# Reshaping a minibinder against glutathione peroxidase

The starting design was a helical minibinder of 63 residues, and modelling could not place it with confidence on its target, a vertebrate glutathione peroxidase. All structures and binding outcomes here are predictions from modelled complexes, not measurements.

Target sequence: MGWGCRWGRALLCGAAAVRGAARRMCAQADEWRSATSIYDFHARDIDGRDVSLEQGFVCIITNVASKCGKTAVNYTQLVDLHARYAEKGLRILAFPCNQFGKQEPGDDAQIKAFAEGYGVKFDMFSKIEVNGDGAHPLWKWLKEQPKGRGTLGNAIKWNFTKFLINREGQVVKRYSPMEDPYVIEKDLPAYL

Starting binder: MLTKEEVRKRGREILEKARQGKLKEAELEIFQLYDQAEGESKKVADKEMAKVFGMIEKVQAAQ

In silico complex, binder last:
């Protein structure tokens, strides 16, 4: 009768179940660290569909808000860049975020309607967090990339931070909220 | 609504925080100031933002 073996298995099994749940939580929390490109991630689009990021495009990834002083200039210029460069391989991935001044309070339907008012035809995503433990895994990964690091720490600093992504899914530059989308245009030819 | 002079005063206060090495605080506050300013005061806020980022770069280079 293997009582010690069963007790050890039951304790290991119980510890494994707790460790399994904790490992799934820790693996989910840290799974992004093993990613090698943006193509290792999924995101929920603004319509609630879980989508993979499409390979082979130059991407601008940005956190957006509808009630920021920079909203009009950013949406207007991003729409224009997309219209001029989409056929050349540009994609724009916009992630609503309410963490800066609470300037994106609406639900996804309201945010979608707002973006449609600017003529957005690029990719809008479901609202997320970009900083803290609850940040979307893609955004945790972006901030840790050599060329995605910030100047005063890696945290996202305000609405309309931008990352330029090459066709291999690698971060090639981070742009501050002060840098309007047309600043990025100067860098696009090198990667398109 | 912030007047031009209120923006200049806030800008000076934020600039001093950057000079003192409170760089993350100064960066956050200058974004907030720029966002709050409207009309002609936004042009003043843009100038203040340039000054604050210039100081942040200067202080960072000295570290």
């Amino acid at each position: 009768m293997g009582w010690g073996c069963r007790w050890g298995r039951a304790l290991l099994c119980g510890a494994a179940a707790v460790r399994g749940a904790a490992r799934r939580m820790c693996a989910q929390a840290d799974e992004w660290r093993s990613a090698t490109s943006i193509y290792d991630f999924h995101a929920r689009d603004i319509d609630g569909r879980d989508v993979s990021l499409e390979q082979g495009f130059v991407c601008i990834i940005t956190n957006v808000a509808s009630k920021c002083g920079k909203t009009a200039v950013n949406y207007t210029q991003l729409v224009d860049l997309h219209a001029r460069y989409a056929e050349k391989g540009l994609r724009i991935l916009a992630f609503p975020c309410n963490q800066f001044g609470k300037q994106e309070p609406g639900d996804d339907a309201q945010i979608k309607a707002f973006a449609e008012g600017y003529g957005v035809k690029f990719d809008m995503f479901s609202k997320i967090e970009v900083n803290g433990d609850g940040a979307h895994p893609l955004w945790k990964w972006l901030k840790e990339q050599p060329k995605g690091r910030g100047t005063l720490g890696n945290a996202i600093k305000w609405n309309f931070t931008k990352f330029l992504i090459n066709r291999e899914g690698q971060v090639v530059k981070r742009y501050s909220p002060m840098e309007d989308p047309y600043v990025i245009e100067k860098d696009l030819p090198a990667y398109l | 609504m912030l007047t031009k002079e209120e923006v200049r005063k806030r800008g000076r206060e934020i600039l001093e925080k950057a000079r003192q090495g409170k760089l993350k605080e100064a960066e956050l506050e200058i974004f907030q100031l720029y966002d709050q300013a409207e009309g002609e005061s936004k042009k003043v806020a843009d100038k203040e933002m340039a000054k604050v980022f210039g100081m942040i770069e200067k202080v960072q280079a000295a570290q």

Each round made substitutions in the incumbent, the best binder up to that point.

## Round 1: F31Y

Put simply, F31Y left predicted binding about where it was. It added a hydroxyl to an aromatic ring on helix 2, but neither version had a reliable pose from which to read contacts. The starting design stayed.

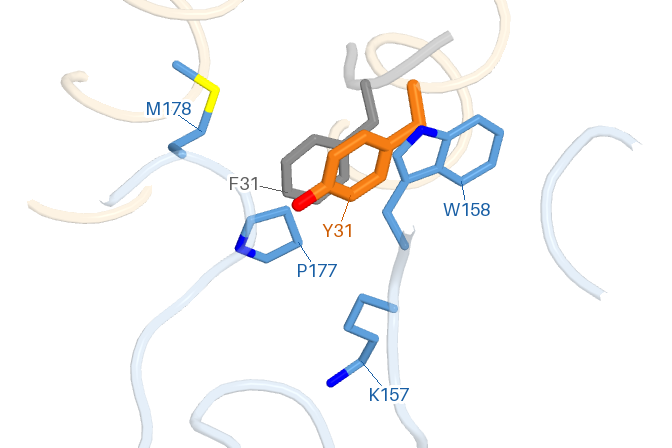
F31Y, with the old side chain in gray, the new one in orange, and target K157, W158, P177 and M178 in blue. In every panel, a dashed line is a polar contact in that particular model; the description keeps to bonds found in a majority of the models.

## Round 2: F31W

After F31W, the binder showed a loss in predicted affinity relative to the incumbent. The larger indole brought no settled pose either, so the cause was unclear, and F31 remained.

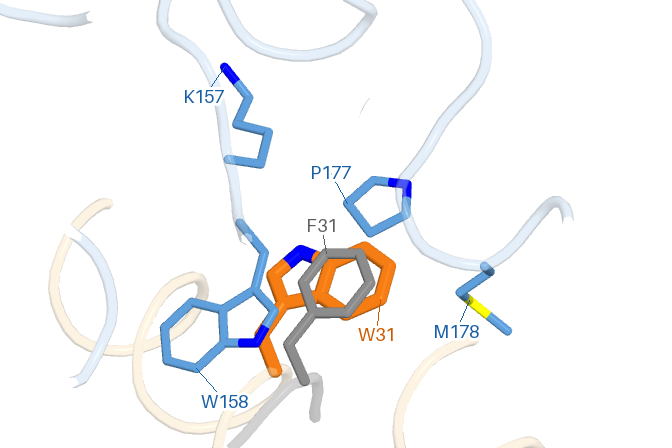
F31W with target K157, W158, P177 and M178.

## Round 3: L23R+D35P+I56W

As far as modelled binding went, L23R+D35P+I56W was detrimental. Proline lacks a backbone amide hydrogen and may have disturbed helix 2, but without a trustworthy pose its effect could not be separated from the arginine on that helix or the tryptophan on helix 3. None was kept.

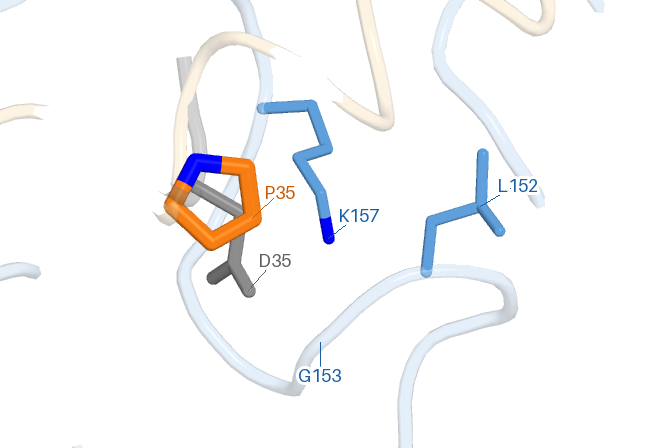
D35P, with the old binder laid onto the new pose, and target L152, G153 and K157.

## Round 4: E27L+F31Y+Y34W

With E27L+F31Y+Y34W, the binder was predicted to hold the target more avidly, and it became the incumbent. Helix 2 now had a defined seat: L27 lay against target K157, Y31 against target K157, W158 and P177, and W34 against target K70 and M178.

Lysine's long hydrocarbon stem can accept nonpolar packing, which probably suited both leucine and tryptophan. Since F31Y alone had been neutral, the gain likely required at least one of the other substitutions.

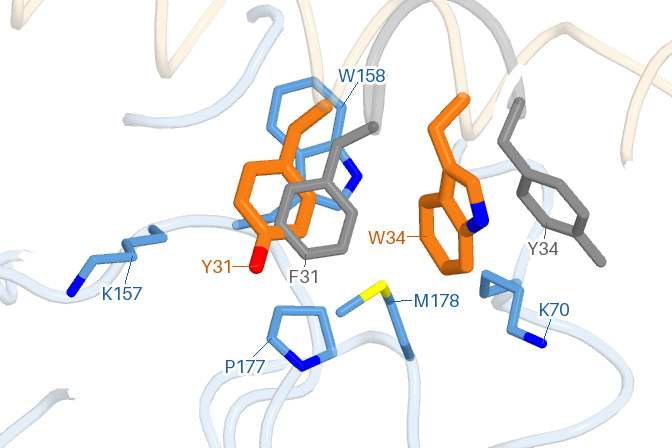
F31Y and Y34W with target K70, K157, W158, P177 and M178.

## Round 5: Y31R+E57W

Following Y31R+E57W, the complex showed severely impaired binding in the model. Y31 had rested on target K157, W158 and P177, whereas E57 on helix 3 only grazed target L152. The variant lost its defined pose and was dropped. Trading a ring for a positive charge beside a target lysine was a plausible cause, though the bulky W57 may have contributed.

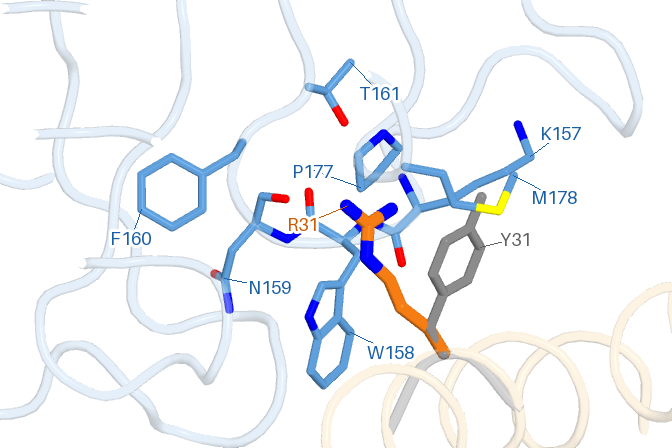
Y31R laid onto the earlier pose, with target residues including K157, W158, P177 and M178.

## Round 6: L28A+D35L+E57Q

L28A+D35L+E57Q made the binder stick far less tightly in the prediction. In the incumbent, L28 and D35 both leaned on target W158, and D35 hydrogen-bonded to target Q103 and the backbone of target G69. Alanine offers less packing surface, and a leucine side chain cannot make those bonds. Either could explain why this discarded variant had no dependable placement, and E57Q was not tested separately.

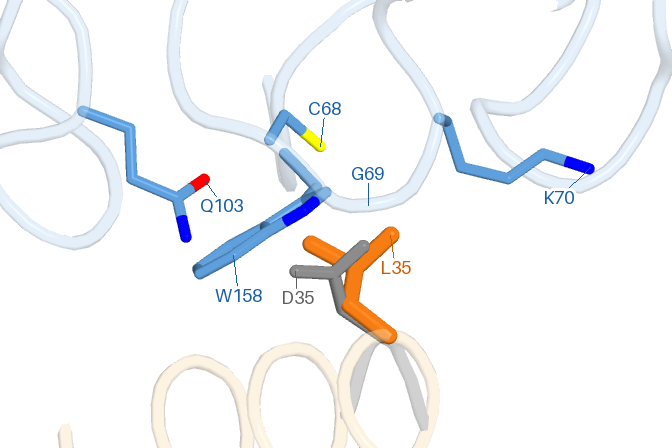
D35L laid onto the earlier pose, with target C68, G69, K70, Q103 and W158.

## Round 7: Q32I+W34E+D35L

After Q32I+W34E+D35L, computed affinity fell far below the incumbent's. Q32 had touched target W158, and W34 had covered target K70 and M178. The pose became uncertain, perhaps because the indole and the hydrogen bonds of D35 went together. Any attraction between E34 and target K70 was evidently too little to compensate.

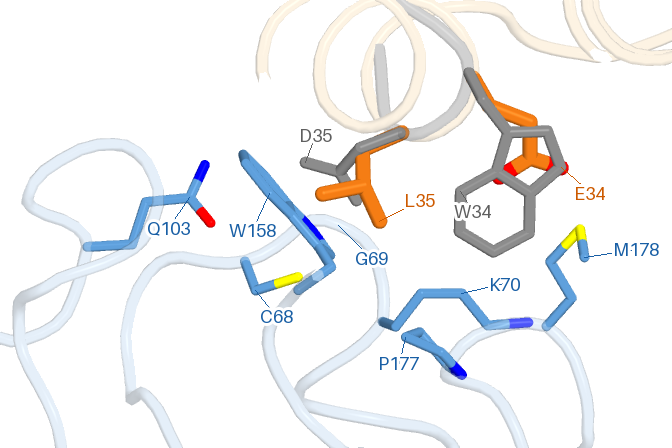
D35L and W34E laid onto the earlier pose, with target residues including G69, K70, Q103, W158 and M178.

## Round 8: L27Y

For predicted binding, L27Y was strongly detrimental. Leucine had nestled against target K157, and this single substitution was enough to unsettle the whole pose. The site seemed ill suited to a larger, rigid ring with a polar tip, and the round 4 design stood.

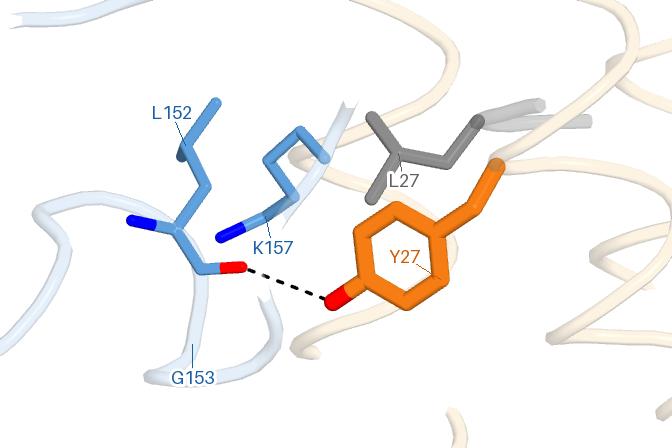
L27Y with target L152, G153 and K157.

## Round 9: K24D+E57K

With K24D+E57K, the binder was expected to bind far more avidly, and both substitutions were carried forward. The contacts did not explain this. Position 24 on helix 2 had no persistent target partner before or after, and position 57 merely brushed target L152 in both designs. The two charge reversals might have improved longer-range electrostatics or the binder's own stability.

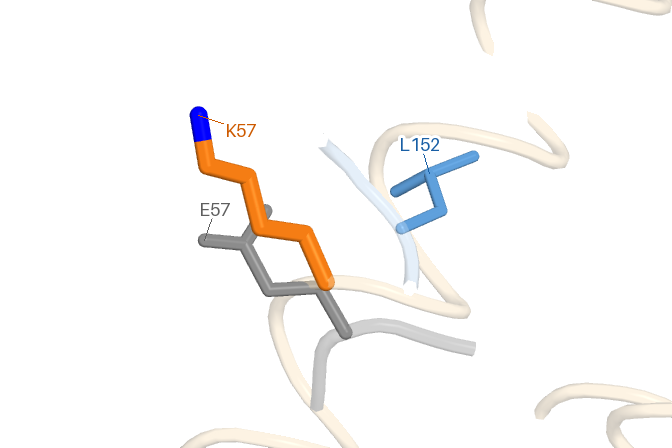
E57K with target L152.

## Round 10: L27F+Y31F+Q60M

Following L27F+Y31F+Q60M, modelled binding was greatly impaired. L27 had contacted target L152 and K157, Y31 had occupied its usual patch, and Q60 on helix 3 had hydrogen-bonded to the backbone of target L152. The variant could not be placed reliably and was set aside. A ring at 27 recalled round 8, but losing the glutamine amide could also have mattered.

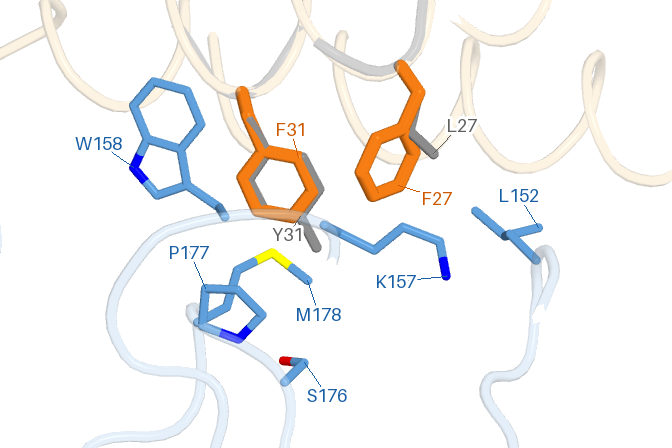
Y31F and L27F laid onto the earlier pose, with target residues including L152, K157, W158 and P177.

## Round 11: D24K+Y31F+K57E

In short, D24K+Y31F+K57E greatly loosened the binder's predicted grip. No convincing pose remained, although D24 had lacked a regular target contact and K57 had only skimmed target L152. This rejected set undid round 9, which fitted the idea that those charges mattered, but it also removed the hydroxyl at 31.

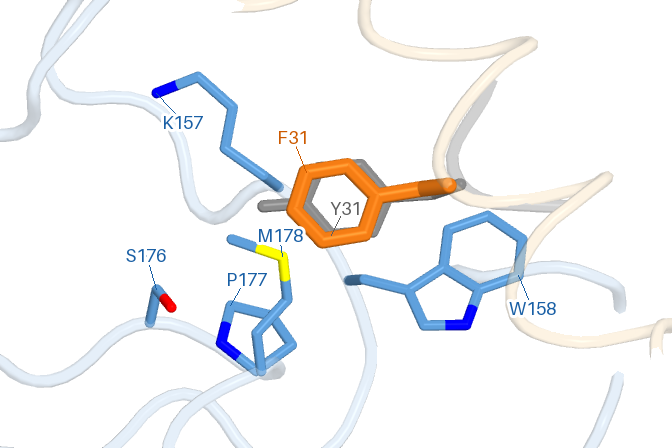
Y31F with target K157, W158, S176, P177 and M178.

## Round 12: Y31F

After Y31F alone, the binder gained predicted affinity and replaced the incumbent. Phenylalanine met target K157, W158 and P177 just as tyrosine had, so the contacts offered no explanation. Perhaps partly burying the hydroxyl carried a cost in this background. The result suggested that the losses in rounds 10 and 11 depended on the accompanying substitutions.

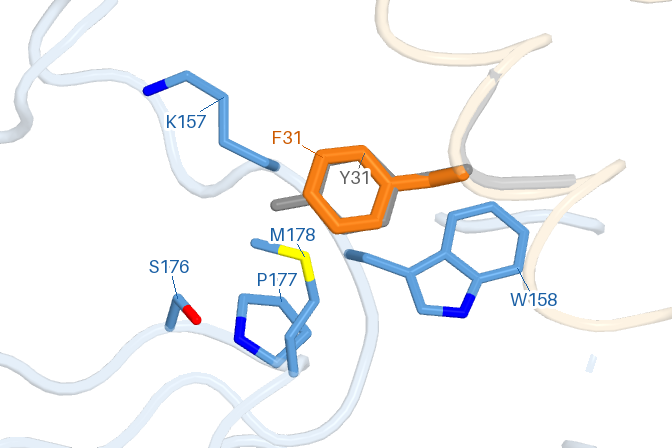
Y31F beside target K157, W158, S176, P177 and M178.

## Round 13: L28M+F31Q

As for computed binding, L28M+F31Q was very damaging. L28 had lain against target W158, and F31 against target K157, W158 and P177; the variant had no clear seat and was not kept. Flexible, polar glutamine was probably a poor stand-in for the ring, though the methionine's share was unknown.

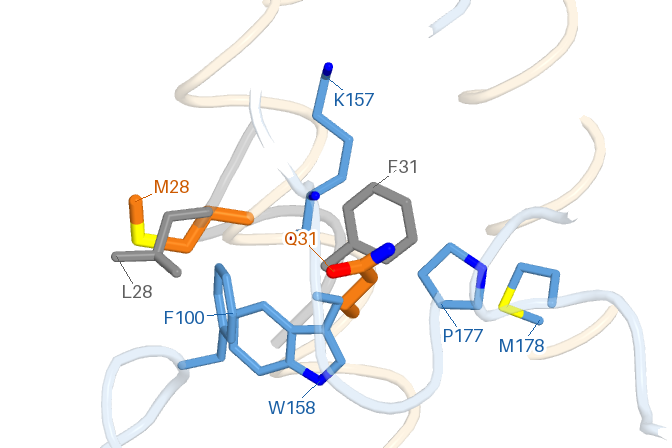
F31Q and L28M with target F100, K157, W158, P177 and M178.

## Round 14: W34T+M49Y+I56V

With W34T+M49Y+I56V, the binder was predicted to bind far less avidly, and the incumbent stood. W34 and helix 3's M49 had both pressed on target M178, while I56 lightly touched target L152. The pose was no longer well defined. Threonine likely could not span target K70 and M178 as the indole had, but the bulkier Y49 or shorter V56 may also have hurt.

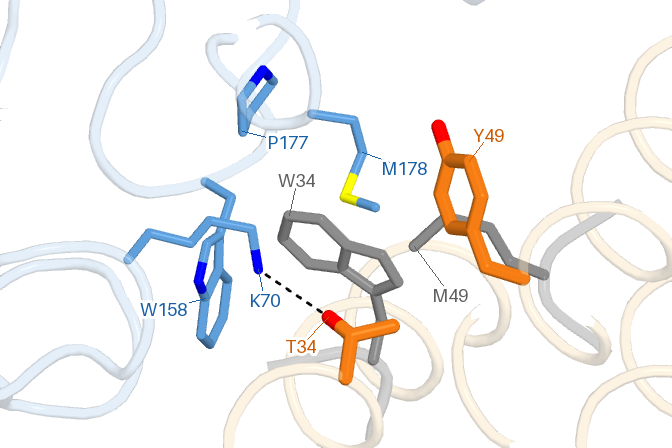
W34T and M49Y with target K70, W158, P177 and M178.

## Round 15: F31Y+K42F+D46V

Following F31Y+K42F+D46V, the complex showed improved binding in the model, and all three were adopted. Y31 retained the ring's partners and added target M178. On helix 3, F42 just reached target K70, where K42 had made no lasting contact, and position 46 still had no regular partner. The unchanged D35 gained a hydrogen bond to the backbone of target K70.

Removing a positive charge near that lysine might have helped. Since round 12 had favored phenylalanine at 31, the gain could not simply be assigned to tyrosine.

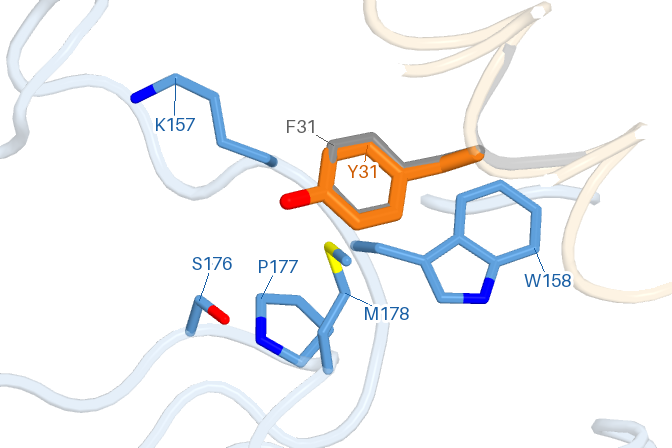
F31Y with target K157, W158, S176, P177 and M178.

## Round 16: L28S+M49R+K57E

Put simply, L28S+M49R+K57E made the modelled binder stick much less tightly, and it was rejected. L28 had packed against target F100 and W158, whereas S28 only grazed W158. R49 preserved methionine's contact with target M178, but E57 scarcely reached target L152, on which K57 had by now settled. Thinner packing at both sites, and a charge beside a nonpolar target residue, could each have contributed.

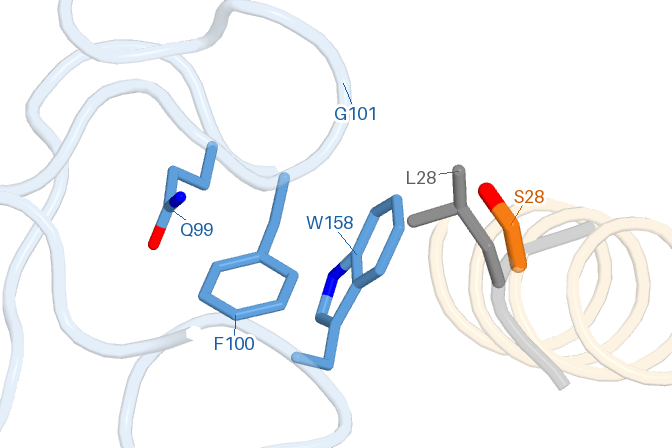
L28S with target Q99, F100, G101 and W158.

## The resulting design

The best design came from round 15 and carried K24D+E27L+F31Y+Y34W+K42F+D46V+E57K. Its predicted binding was far better than the starting design's, and its interface was modelled with confidence.

Final binder: MLTKEEVRKRGREILEKARQGKLDEALLEIYQLWDQAEGESFKVAVKEMAKVFGMIKKVQAAQ

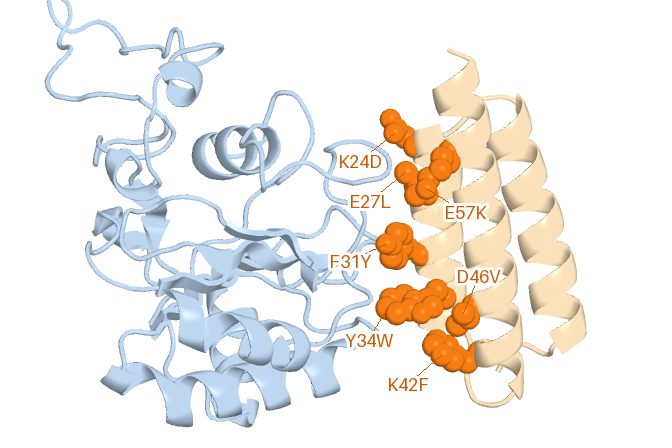
The final complex, with the target in pale blue, the binder in pale orange, and side chains that differ from the start as orange spheres.

## What this target wants

The predictions favored a largely nonpolar face of helix 2 laid across the target's loops. That meant leucine at 27 against target L152 and K157, leucine at 28 against target F100 and W158, phenylalanine or tyrosine at 31 over target K157, W158 and P177, and tryptophan at 34 against target K70, P177 and M178. Binder Q32 and D35 also flanked target W158, with the aspartate hydrogen-bonding to target Q103 and the backbone of target G69 and K70.

On helix 3, M49, F53, I56 and K57 together covered target M178 and L152, and Q60 hydrogen-bonded to the latter's backbone. D24 with K57 was strongly favored as a pair, for reasons the contacts left open.

The clearest thing to avoid was tyrosine at 27. Combined substitutions also argued, less directly, against phenylalanine there, small residues at 28, arginine or glutamine at 31, and giving up W34 or D35.